# Tuning a minibinder against a mycobacterial heme-binding protein

The surface covered by this binder, on a heme-binding protein from Mycobacteriales, is built mostly from helices and loops. Methionines and aromatic rings form a greasy patch, bordered by serines, an asparagine, an arginine and exposed backbone.

Target sequence: MASQRTVLTLDDAEAVIAAARAKAAEISVPMALVVVDHAGQQIASQRMDDSPLMGLSMAGGKAYTAVGMGQPTSMWEEAGSANASFAGSITSVPGFTPFGGGVPLHIDGVLVGALGVSGGSTEQDVTVADAGATALGR

Starting binder, 88 residues: MSFKELIDELVKELEERAKNTSSENAAYFLAMAIMLLRNLKQNPDGIEFVEKFYEEIKDAFSKKHSSEEFKEAVRAADEAFDKLLASQ

Structure prediction before any mutation:
Amino acid sequence: MASQRTVLTLDDAEAVIAAARAKAAEISVPMALVVVDHAGQQIASQRMDDSPLMGLSMAGGKAYTAVGMGQPTSMWEEAGSANASFAGSITSVPGFTPFGGGVPLHIDGVLVGALGVSGGSTEQDVTVADAGATALGR
Amino acid sequence: MSFKELIDELVKELEERAKNTSSENAAYFLAMAIMLLRNLKQNPDGIEFVEKFYEEIKDAFSKKHSSEEFKEAVRAADEAFDKLLASQ
Repeated sequence: MASQRTVLTLDDAEAVIAAARAKAAEISVPMALVVVDHAGQQIASQRMDDSPLMGLSMAGGKAYTAVGMGQPTSMWEEAGSANASFAGSITSVPGFTPFGGGVPLHIDGVLVGALGVSGGSTEQDVTVADAGATALGR
Repeated sequence: MSFKELIDELVKELEERAKNTSSENAAYFLAMAIMLLRNLKQNPDGIEFVEKFYEEIKDAFSKKHSSEEFKEAVRAADEAFDKLLASQ
């Protein structure tokens, strides 16, 4: 066997996006969806019809932030509301997108990438992102 | 010492500093550095990406904060990342 490294494949990314898109359809909220690898590089994206104009940019930023920090982007909403100086600092980081809808993706405990979604309220984006993350089944 | 064990030591060191600083912004900055170090335990192949992200976070915070407590936090986090990079 060649050197073994757990990676997020295109097929994995498509499964994640399909699960997220199915949830978005279920709740009738059109989304932009982006999956990035462990180094923040995009693997796949989809834009549902009628998704908001800035959706792919926002979804991309959420995925980037989630894989970079290793945490869901929803965690930053509470911290930012509690401290305005902190909020001002983190929003100045290039590409840092501190809004819910970005989730890290793991396979067997390895951080392999992230999913970002944007198109609804924060709660709707989080719901759709969480549904997408379950596609890896781990 | 393994890579993961080195990270555990560096996290412990930064956690102690975060507990002991009187600066809320220094504590927040250290918390972000700790999260990045923990990310590397789960994503060791991503060290170049995470180091770039650390530098962007450091730059953004340093433009808004200049207290001695904050500068001490930056020096401690810089030292931690320097040790990790040197171990590679």

The binder laid its second and third helices over target M69, W76, F86 and F96, while the loop between them reached target R5 and H38. None of these binders was made or tested, and all structures and outcomes are predictions. Each design was built from the running best and compared with it.

## M35I

M35I was strongly disfavored by the calculation. The binder's methionine, on helix 2, had rested against target M69, M75 and W76, but the isoleucine version could not be placed reliably. A shorter, branched side chain may have fitted poorly in this particular setting.

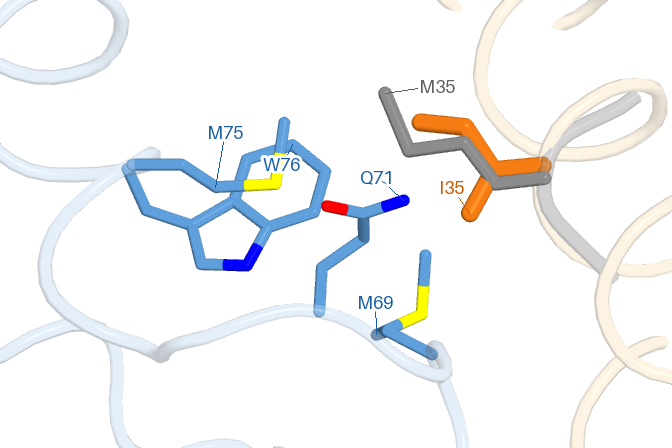
Binder M35I beside target M69, Q71, M75 and W76, with the old side chain gray, the new one orange and target residues blue. Only one of the repeated predictions is pictured each time, with dashes for its possible hydrogen bonds; a bond that most other predictions lack is treated as absent in the text.

## A60Q+H65Q

A60Q+H65Q was expected to reduce affinity. On helix 3, binder Q60 touched target S92 and V93 just as alanine had. In the following loop, Q65 hydrogen-bonded to target S85, whereas histidine had bonded to S89. Binder N25 lost its own bond to S85, suggesting competition for that serine, although binder K64 gained one to the backbone of target G88.

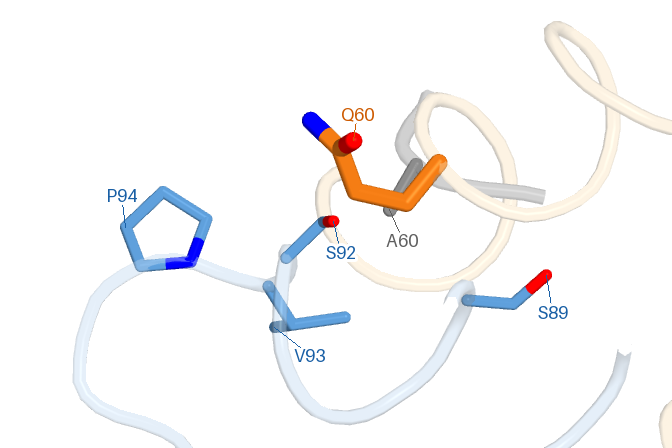
Binder A60Q near target S89, S92, V93 and P94.

## Y28I+F49Y

By the score, Y28I+F49Y was far inferior. Binder Y28, on helix 2, had leaned on target N83 and F86, and binder F49, on helix 3, on target A39, G40, Y64, V67 and G68. No dependable binding mode emerged. An added hydroxyl might crowd the latter site, but either mutation could have been responsible.

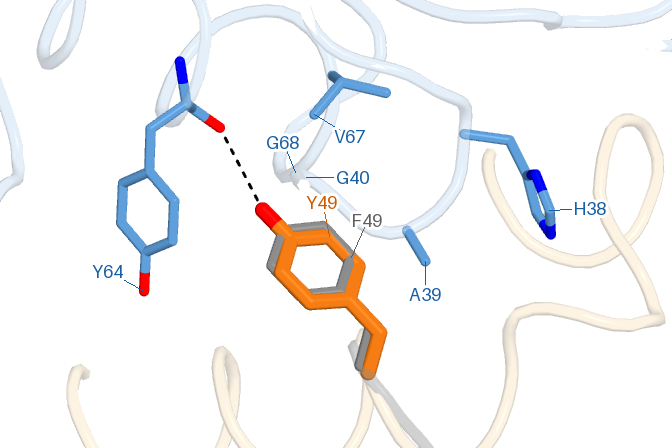
Binder F49Y among target A39, G40, Y64, V67 and G68.

## N39Q+F49N

N39Q+F49N was expected to reduce affinity sharply, and the binder's placement became uncertain. On helix 2, binder N39 had hydrogen-bonded to the backbone of target V67 and G68. Backbone partners have little freedom to move, so the longer glutamine may have overshot them, while N49 brought a polar group to a largely nonpolar site.

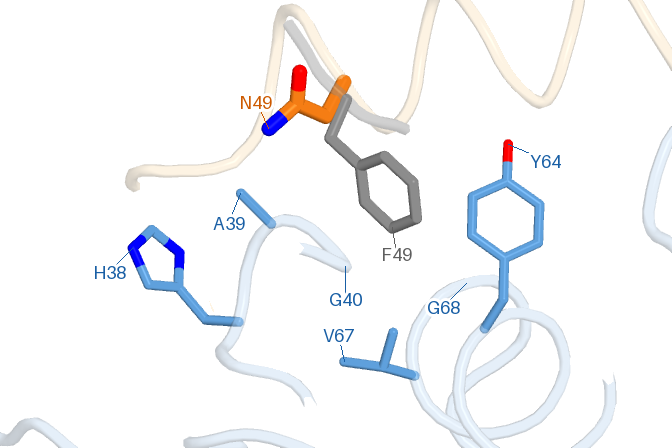
Binder F49N, overlaid on the earlier design's pose, near target A39, Y64, V67 and G68.

## E24P+I57V

The calculation heavily disfavored E24P+I57V, which yielded no trustworthy complex. Binder E24 had hydrogen-bonded to target N83, and binder I57 had touched target V93. Proline cannot make that side-chain bond and might disturb helix 2, while valine shortens the reach from helix 3.

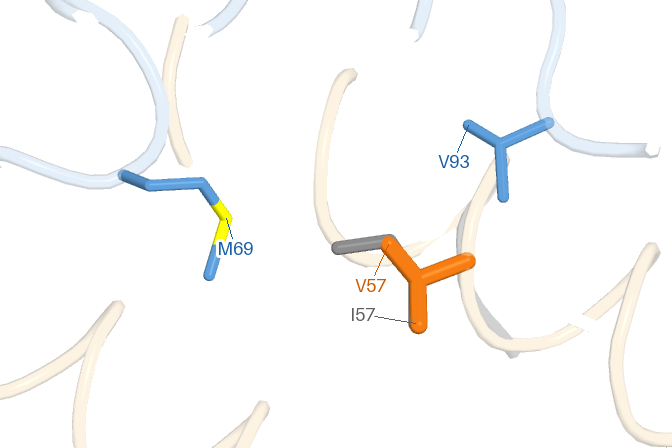
Binder I57V with target M69 and V93.

## E24H

E24H was inferior by the score. Histidine made no lasting contact with the target, so losing the glutamate's hydrogen bond to target N83 was a plausible cost. The starting design remained the running best.

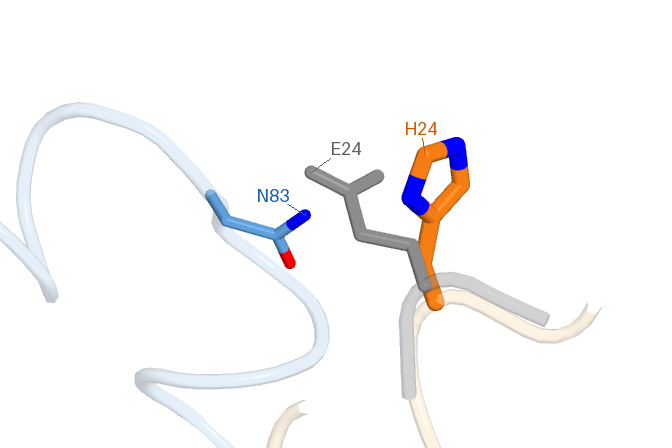
Binder E24H beside target N83.

## F49L+E56D

F49L+E56D was expected to enhance affinity greatly, and both mutations were carried forward. Binder L49 kept the contacts with target A39, Y64, V67 and G68 but let go of G40. Further along helix 3, E56 had only grazed target Y64, V93 and P94, whereas D56 settled against P94. Binder F53 also reached target T65. Smaller side chains may have let the helix seat better, though neither mutation was tried alone.

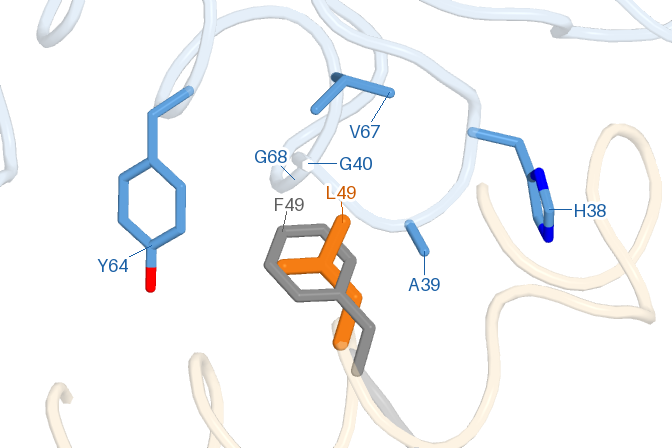
Binder F49L among target A39, G40, Y64, V67 and G68.

## R17E+F53M

Favored by the calculation, R17E+F53M became the running best. Binder M53 retained the ring's contacts with target Y64, G68, M69 and F96, dropping T65. Meanwhile binder M35 reached target Q71, and binder Q42 gained a hydrogen bond to the backbone of target G70.

Flexible methionine may have eased the fit. Binder position 17, on helix 1, had no stable target contact before or after, but its charge reversal could also have contributed.

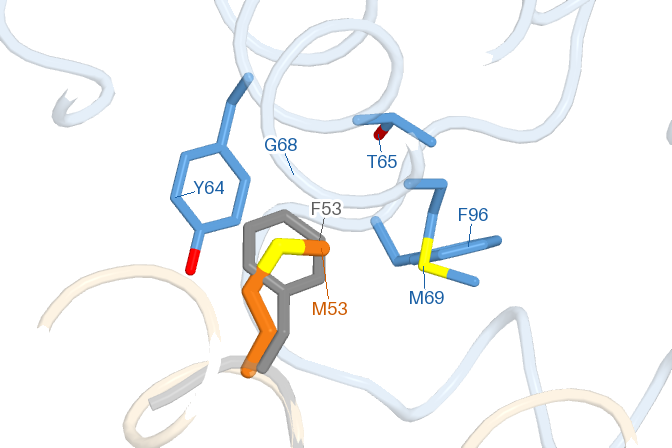
Binder F53M against target Y64, T65, G68, M69 and F96.

## L49E+F61V

L49E+F61V was far inferior by the score, with no reliable docked arrangement. Glutamate put a charge where binder L49 had made nonpolar contacts, and valine removed the helix 3 ring that had covered target F86, S89 and I90. Both burying a charge and leaving a gap could be costly.

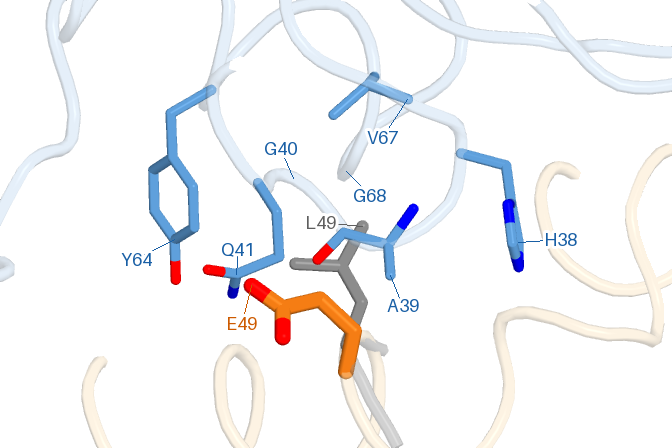
Binder L49E, overlaid on the earlier design's pose, near target A39, Y64, V67 and G68.

## E24Q+D45A

E24Q+D45A was expected to reduce affinity. Binder Q24 preserved the hydrogen bond to target N83. In the binder's connecting loop, A45 still touched target R5 but could not form aspartate's salt bridge. That lost charge pairing seemed the likelier cause, although the two changes were not separated.

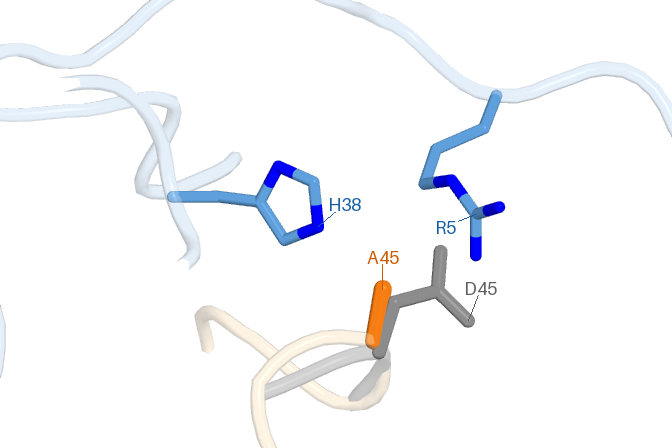
Binder D45A near target R5 and H38.

## Y28D

Y28D was superior by the score and joined the running best. Where tyrosine had simply rested on target N83, aspartate hydrogen-bonded to it while staying against target F86. Binder M32 lost contact with target I90. At this polar border, a hydrogen bond was apparently worth more than a large ring.

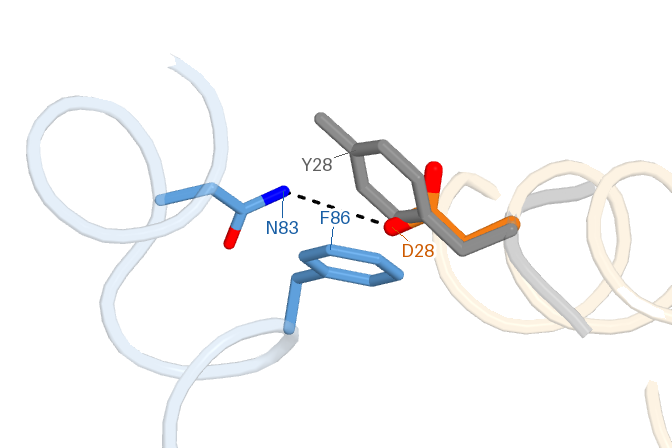
Binder Y28D with target N83 and F86.

## L49F+K64R

The calculation disfavored L49F+K64R. Binder F49 regained target G40, and binder R64, on helix 3, added a hydrogen bond to target S89. However, binder Q42 lost its bond to target G70 and its packing against L111. The bulkier residues may have gained local contacts at the expense of fit elsewhere.

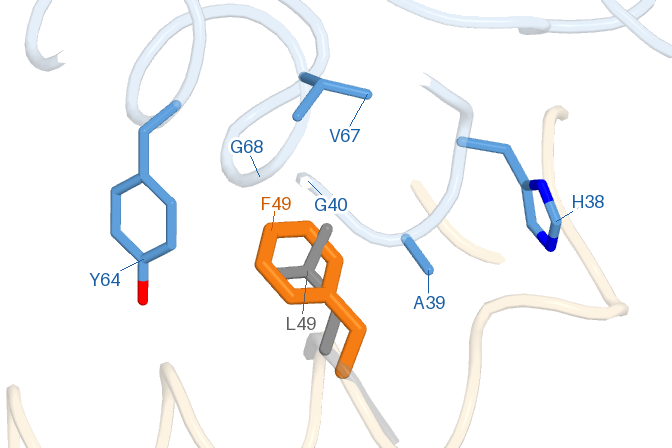
Binder L49F among target A39, G40, Y64, V67 and G68.

## D45L+I57Q

D45L+I57Q was expected to reduce affinity substantially. Binder L45 stayed against target R5 without the salt bridge, and binder Q57 set a polar amide against nonpolar target V93, where isoleucine had been. The bond from binder Q42 to target G70 also disappeared. Both new residues still touched their partners, but probably with less suitable chemistry.

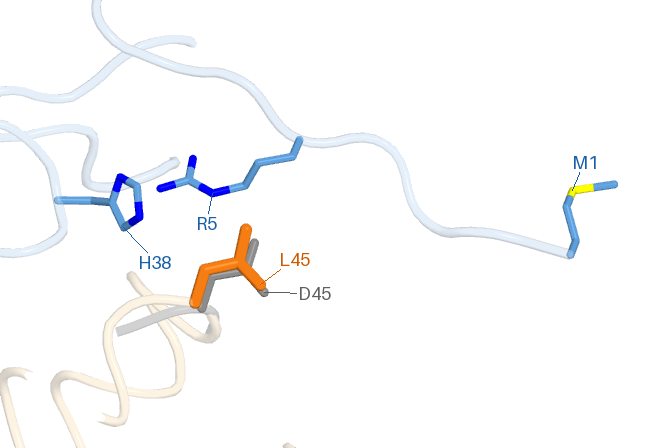
Binder D45L near target M1, R5 and H38.

## M35I+L36A

M35I+L36A was about level by the score and was not kept. Binder I35 held target M69 and M75 but lost Q71 and W76, while neighboring A36 still touched target M69. New contacts joined binder M32 to target I90 and binder I57 to target M69.

M35I had fared much worse alone in the starting design. Either the smaller neighbor or the mutations adopted since may have made room for it.

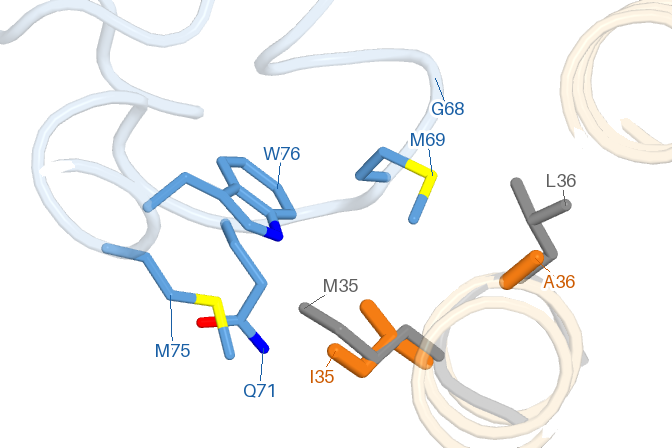
Binder M35I+L36A beside target M69, Q71, M75 and W76.

## L49F+D56E

L49F+D56E, which restored two starting residues, was disfavored by the calculation. Binder F49 again reached target G40, and binder E56 traded packing on target P94 for a hydrogen bond to Y64. These contacts did not explain the decline, but the result supported the L49 and D56 pair in a new background.

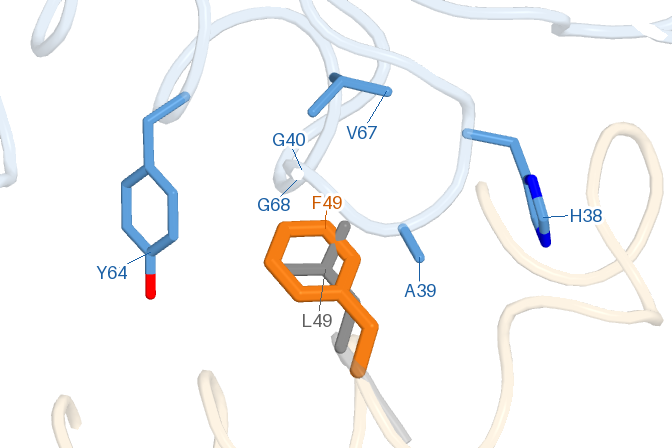
Binder L49F with target H38, A39, G40, Y64, V67 and G68.

## L49P+D56N

By the score, L49P+D56N was far inferior. Binder N56 stayed on target P94, but P49 kept only target A39, losing Y64, V67 and G68. Binder Q42 lost its bond to target G70 and its packing on L111, although binder M32 regained target I90. Proline probably left the site underfilled and may have distorted helix 3.

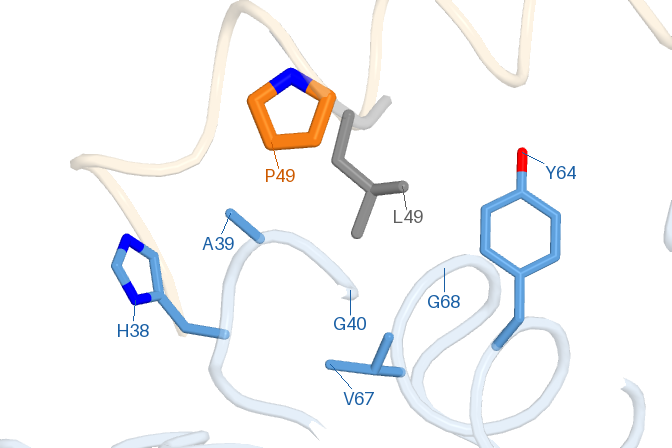
Binder L49P among target A39, Y64, V67 and G68.

## The final design

The best design overall was R17E+Y28D+F49L+F53M+E56D. It was expected to have much higher affinity than the start, and its interface was modelled with confidence.

Final sequence: MSFKELIDELVKELEEEAKNTSSENAADFLAMAIMLLRNLKQNPDGIELVEKMYEDIKDAFSKKHSSEEFKEAVRAADEAFDKLLASQ

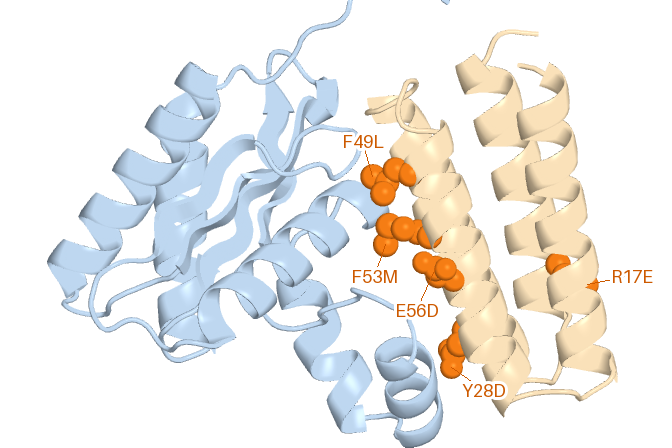
The whole final complex, with the target pale blue, the binder pale orange and side chains that differ from the start as orange spheres.

## What this target wants from a binder

The predictions favored a nonpolar center of moderate bulk. Binder M32, M35, M53, I57 and F61 covered the greasy surface around target M69, W76, F86 and V93, although M32 was never varied. Leucine was the preferred residue at binder position 49, in company with D56. Designs with aromatic, polar, charged or proline residues there fared worse, though each also differed at another position.

Around that center, the predictions favored well-matched polar groups: binder E24 and D28 hydrogen-bonding to target N83, and binder D45 pairing with target R5. Binder N39 and Q42 supplied amides that held the target's backbone. The calculations argued against combinations that removed the salt bridge, shrank binder F61 or made binder I57 polar, and against adding bulk merely to gain a contact.